# Side-chain changes in a minibinder for a YbaB/EbfC protein

The target is a YbaB/EbfC DNA-binding family protein from Actinoplanes.

Target sequence: MPREIDEAWIDEAIERHRRLDALRAEFEQAVKAHVVTVHSPDDSVEVLVTAAGDITDVHIRGSLQQRNAADLAREVQAVVTNATQAARWAREKLHGEIFGAFRSLGEL

Starting binder: GGIVYLLILVPYIRPDGRPTTRIVLIEYDVEEDTIKVYTARVDSDDEDVVMEEAKKLVAKYVGDDVTIEESVFPNVYYIHPN

The two are predicted to dock like this:
Amino acid sequence: MPREIDEAWIDEAIERHRRLDALRAEFEQAVKAHVVTVHSPDDSVEVLVTAAGDITDVHIRGSLQQRNAADLAREVQAVVTNATQAARWAREKLHGEIFGAFRSLGEL
Amino acid sequence: GGIVYLLILVPYIRPDGRPTTRIVLIEYDVEEDTIKVYTARVDSDDEDVVMEEAKKLVAKYVGDDVTIEESVFPNVYYIHPN
């Protein structure tokens, strides 16, 4: 072992723990606050989702006179599915931004 | 003439790994060409649990006495008031 465990080592470990807890709390708030908008190719369906994966709004616009209900349903399913992937990507980016520097501090 | 009700179930995995289903109920008034969208969420992928929650949404906006007809597409249902 390159370094003996002493009082300074223990103090450093405690501080790393506190910093990690703070970053976890920051991350939880960030994913709840970050909203991504996803829409269908023709803009008839719009879904708003947080990075936490919470879908907050589903909007459908336009006339159904020119399309059948089954096509609309499939489009809604596709947009919601795409929204969950967008949320996953947004979460991943927030994770890297918040925890990126901590890895250098967690050498133990 | 009349109103068409479409129930759409969208299961997905939240970014934190929890299985979730978004329930979407579309009310389409054919004569007025108007659309209303109602949603619910259930943190489950269990089909029976999800359908029970979907039936609550249907009861709220359509009624308790309905026929639920499966469509040719997975997780898409037509709701018929009786």

All structures and effects on binding described here are computational predictions, not laboratory measurements.

(1) The first mutant carries Arg41→Gln in the binder's third strand, where arginine forms a salt bridge with target Asp54. Following this change, predicted binding is greatly enhanced. Glutamine only grazes target Ile55, while binder Tyr12 gains contact with target Val80. A bulky, charged residue may cost more here than its salt bridge repays. The change is kept.

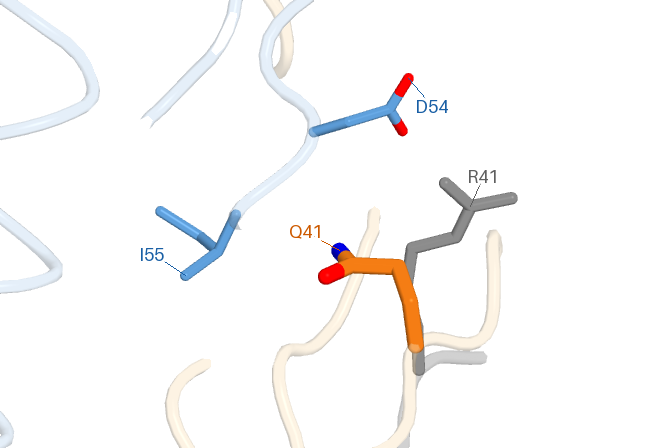
Arg41→Gln near target Asp54 and Ile55, with the old side chain gray, the new one orange and target residues blue. In every panel, a dashed line is a polar contact in that particular model; the description keeps to bonds found in a majority of the models.

(2) Pro15→Leu alters a binder loop residue that rests against target Ala52, Gly53, Ala87, Arg88 and Arg91. Calculations indicate that it disfavors complex formation. Leucine loses the contacts with Ala87 and Arg91, and binder Tyr12 and Arg14 lose their hydrogen bonds to the target backbone. Proline's rigid ring probably holds this stretch in shape, and it stays.

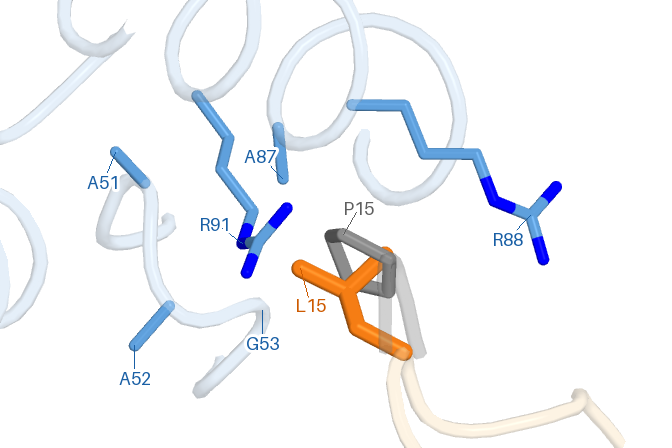
Pro15→Leu with target Ala52, Gly53, Ala87, Arg88 and Arg91.

(3) Phe73→Ala removes a ring that reaches from a binder loop to target Ala70 and Arg74. Compared with the best design so far, it produces tighter predicted binding. Alanine hardly meets target Ala70, so the contacts do not explain the gain, though the ring may have fitted awkwardly against the helix. The change is carried forward.

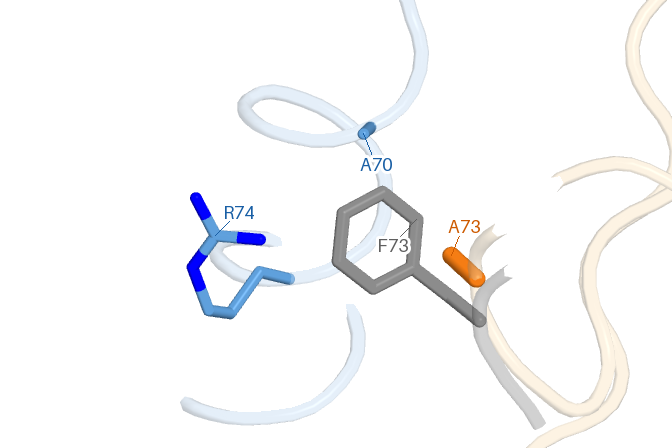
Phe73→Ala beside target Ala70 and Arg74.

(4) Val10→Tyr falls in the binder's first strand, where valine contacts target Gln77 and Val80. All told, this mutant is predicted to bind far more weakly. It cannot be placed reliably on the target, so its contacts are unknown. Tyrosine is probably too large for the space between strand and helix, and valine stays.

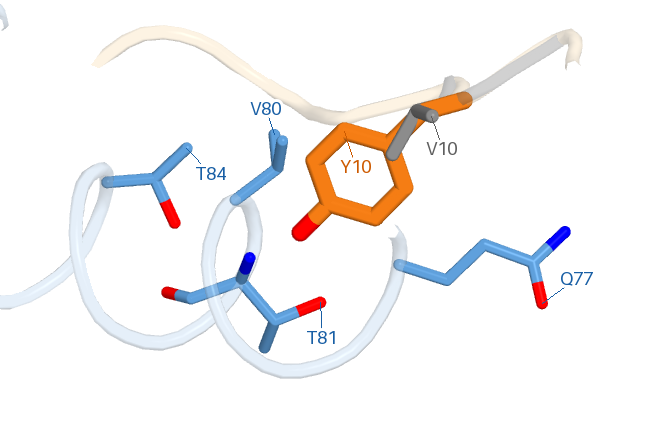
Val10→Tyr laid onto the earlier design's pose, with target Gln77, Val80, Thr81 and Thr84.

(5) Arg22→Leu replaces a second-strand residue that lies against target Ile55 and hydrogen-bonds to its backbone. With this change, modelled binding is greatly enhanced. Leucine still touches Ile55, and binder Gln41 now hydrogen-bonds to the backbone of target Gly53 and Ile55, although binder Ile8 and Val76 lose some helix contacts. Removing a long, charged side chain from beside a hydrophobic patch plausibly lets the partners settle together. Leu22 joins Gln41 and Ala73 in the binder.

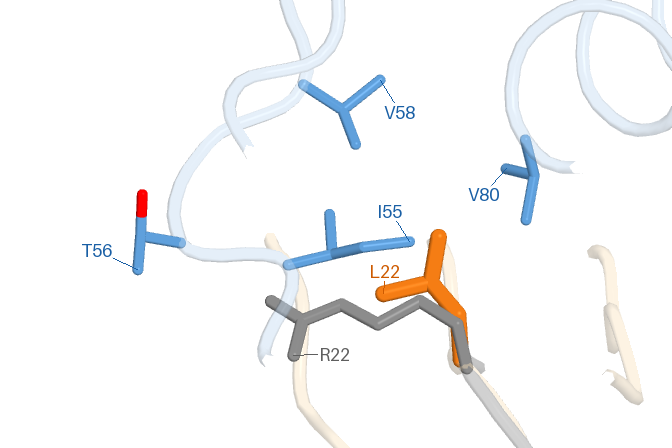
Arg22→Leu with target Ile55, Thr56, Val58 and Val80.

(6) Tyr12→Trp enlarges a first-strand residue that contacts target Ile55, Val80 and Thr84 and hydrogen-bonds to the backbone of target Gly53. Calculations indicate that it is roughly neutral toward complex formation. Tryptophan touches all of these residues but lacks the hydrogen bond, and binder Arg14 forms one to Gly53 instead. These shifts may cancel out. Tyrosine is retained.

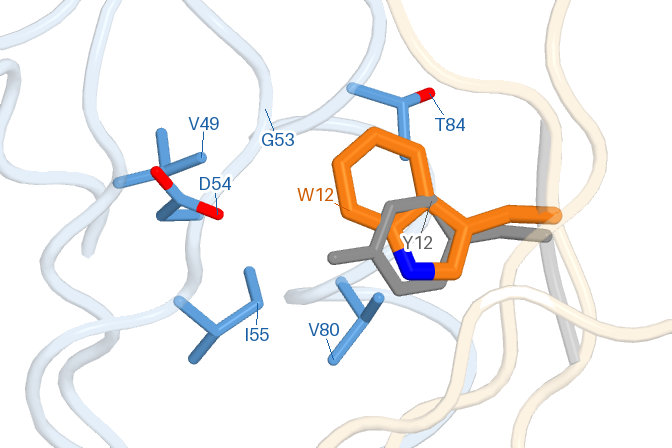
Tyr12→Trp among target Gly53, Ile55, Val80 and Thr84.

(7) Ile13→Tyr changes the next binder residue, which only brushes target Thr84 and Arg88. Set against the best design so far, it gives about equivalent predicted binding. Tyrosine merely skims Thr84, suggesting that this side chain contributes little to the interface. The change is not kept.

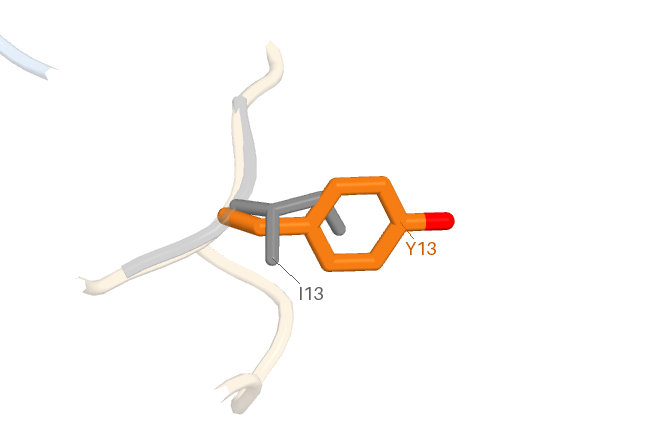
Ile13→Tyr, with no target residue close enough to be drawn.

(8) Leu22→Ala shortens a binder side chain resting on target Ile55. Overall, the mutant is expected to bind much as before. Alanine makes only faint contact with target Ile55 and Val80, while binder Ile8 and Val24 pick up contacts. The earlier gain at position 22 therefore seems to come mainly from losing arginine. Leucine remains.

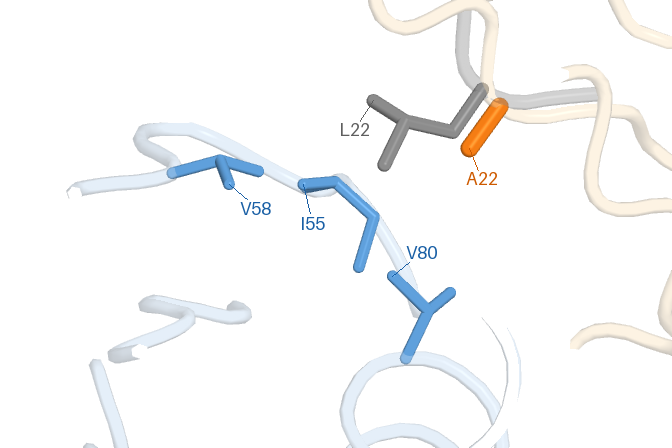
Leu22→Ala with target Ile55, Val58 and Val80.

(9) Ile35→Leu moves the branch point of a third-strand side chain that touches target Ile60 and Leu64. After the swap, predicted binding is essentially unaltered. Leucine reaches the same partners, as might be expected from its similar size and chemistry. Isoleucine stays.

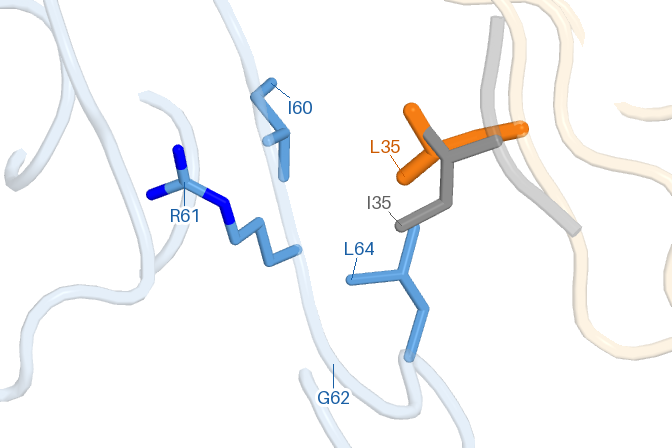
Ile35→Leu beside target Ile60 and Leu64.

(10) Ile35→Ser puts a small polar group at that same contact with target Ile60 and Leu64. The calculations find it about neutral for complex formation. Serine scarcely reaches either residue, and binder Ile26 loses contact with target Leu72. Hydrophobic packing at position 35 appears dispensable, but the change is not adopted.

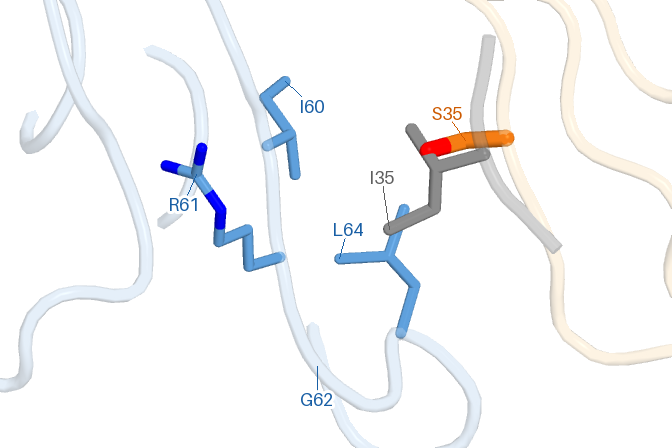
Ile35→Ser beside target Ile60 and Leu64.

(11) Thr39→Ile makes a third-strand residue lying on target Val58 more hydrophobic. Relative to the best design so far, it produces comparable computed binding. Isoleucine spreads along target Ile55, Thr56, Asp57 and Val58, yet the broader contact brings no clear benefit. Threonine is kept.

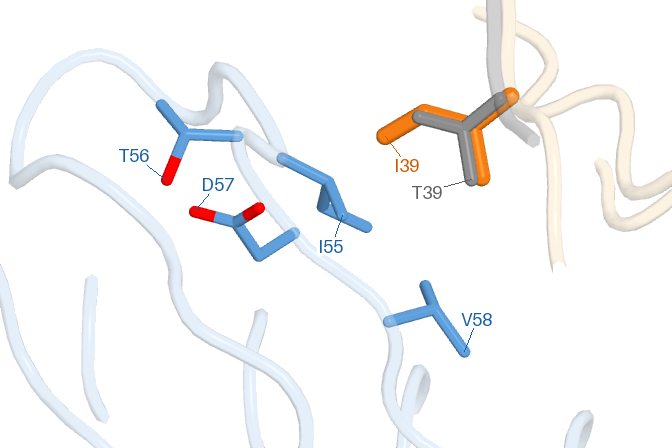
Thr39→Ile along target Ile55, Thr56, Asp57 and Val58.

(12) Thr39→Phe swaps the same threonine on target Val58 for an aromatic residue. On balance, this mutant is predicted to bind no differently. The ring covers the same stretch as isoleucine did, and perhaps that partly polar surface offers little reward for hydrophobic bulk. Threonine again stays.

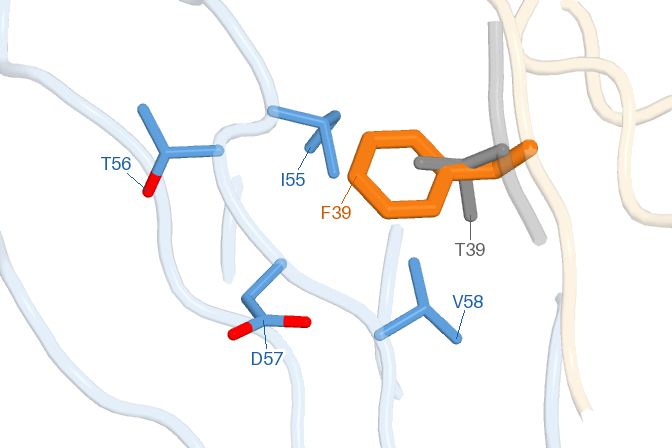
Thr39→Phe along target Ile55, Thr56, Asp57 and Val58.

(13) Val76→Ala trims a residue in the binder's fifth strand that lightly touches target Ala69 and Ala73. Following the change, modelled binding is about the same. The new alanine just grazes target Ala73, and there was probably little packing to lose. The binder keeps its valine.

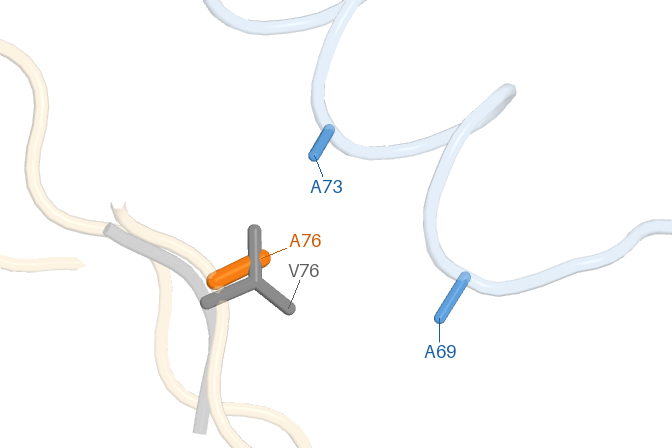
Binder Val76→Ala opposite target Ala69 and Ala73.

(14) Gln41→Met replaces the binder amide that hydrogen-bonds to the backbone of target Gly53 and Ile55. Calculations indicate little effect on complex formation. Methionine gives up those bonds and lies against target Asp54 and Ile55. Packing may compensate, or the main requirement here may simply be to avoid arginine. Glutamine is retained.

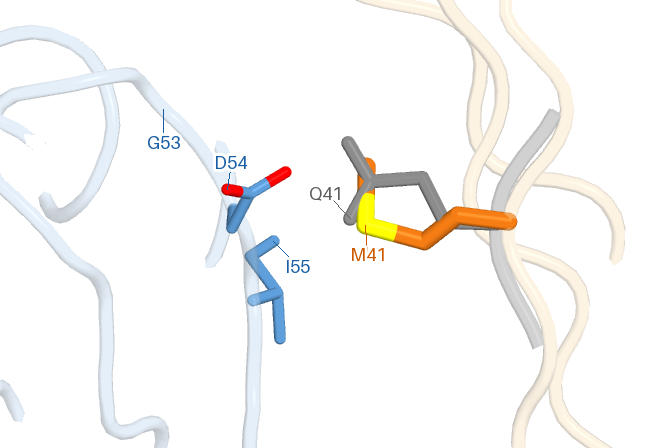
Gln41→Met with target Gly53, Asp54 and Ile55.

(15) Val37→Ala shrinks a third-strand residue that sits on target Val58 and Ile60. Compared with the best design so far, it yields similar predicted binding. Alanine is almost out of reach of both, so this contact seems expendable while its neighbors are intact. Valine remains.

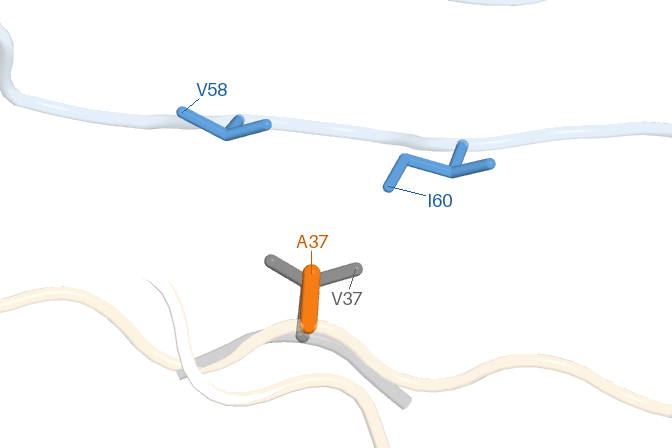
Val37→Ala opposite target Val58 and Ile60.

(16) Tyr28→Arg alters a second-strand residue that contacts target Leu64 and hydrogen-bonds to the backbone of target Gln65. All told, the mutant is expected to bind about as strongly. Arginine loses the hydrogen bond but still meets Leu64, its long hydrocarbon stem perhaps standing in for the ring. Tyrosine stays.

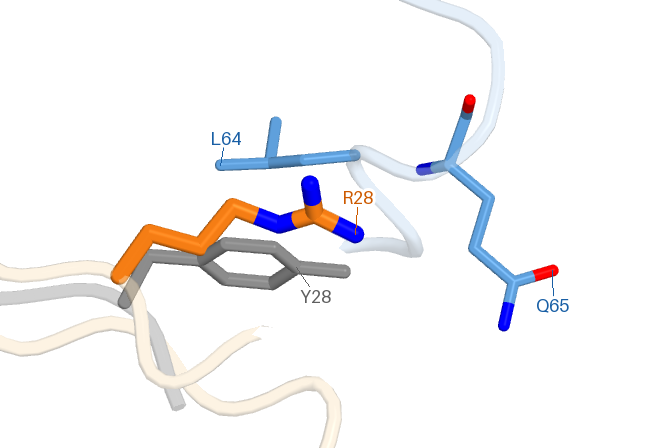
Tyr28→Arg beside target Leu64 and Gln65.

(17) Ile35→Asp introduces a negative charge where the binder's isoleucine meets target Ile60 and Leu64. Predicted binding is largely unaltered. Aspartate keeps only the Leu64 contact, binder Asp33 gains a hydrogen bond to the backbone of target Gln65, and binder Tyr12 loses contact with target Thr84. Position 35 may be exposed enough for water to accommodate a charge. The change is not kept.

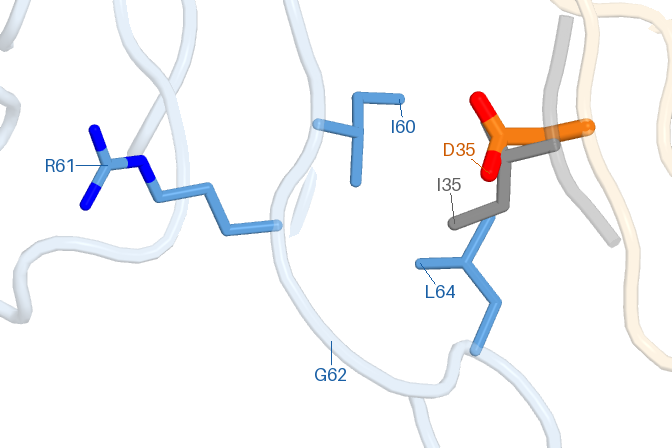
Ile35→Asp with target Ile60, Arg61, Gly62 and Leu64.

The best design overall combines Arg22→Leu, Arg41→Gln and Phe73→Ala. It is predicted to bind far better than the starting binder, and its interface is modelled with confidence.

Final sequence: GGIVYLLILVPYIRPDGRPTTLIVLIEYDVEEDTIKVYTAQVDSDDEDVVMEEAKKLVAKYVGDDVTIEESVAPNVYYIHPN

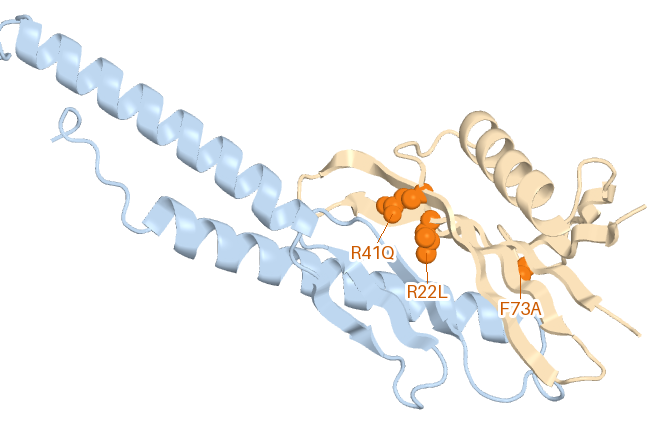
The final complex, with the target pale blue, the binder pale orange and the side chains that differ from the start as orange spheres.

For this target, the predictions favor a binder sheet that lays mostly uncharged side chains across the target's helix and neighboring strand. Binder positions 10 and 15 are the most sensitive to the changes tried: a compact valine suits target Gln77 and Val80, and proline suits the site by target Ala52 and Gly53. Between them, an aromatic residue at binder position 12 covers target Ile55, Val80 and Thr84. Binder Arg14 pairs with target Asp54, and binder Asp33 hydrogen-bonds to target Ser63, though neither was varied.

Near target Ile55, the predictions prefer leucine or alanine at binder position 22 and glutamine or methionine at 41, while a small residue suits binder position 73. Positions 13, 28, 35, 37, 39 and 76 tolerate the single changes tried, with no clear reward for extra contact. The choices to avoid in the binder are arginine at 22 or 41, tyrosine at 10, leucine at 15 and phenylalanine at 73.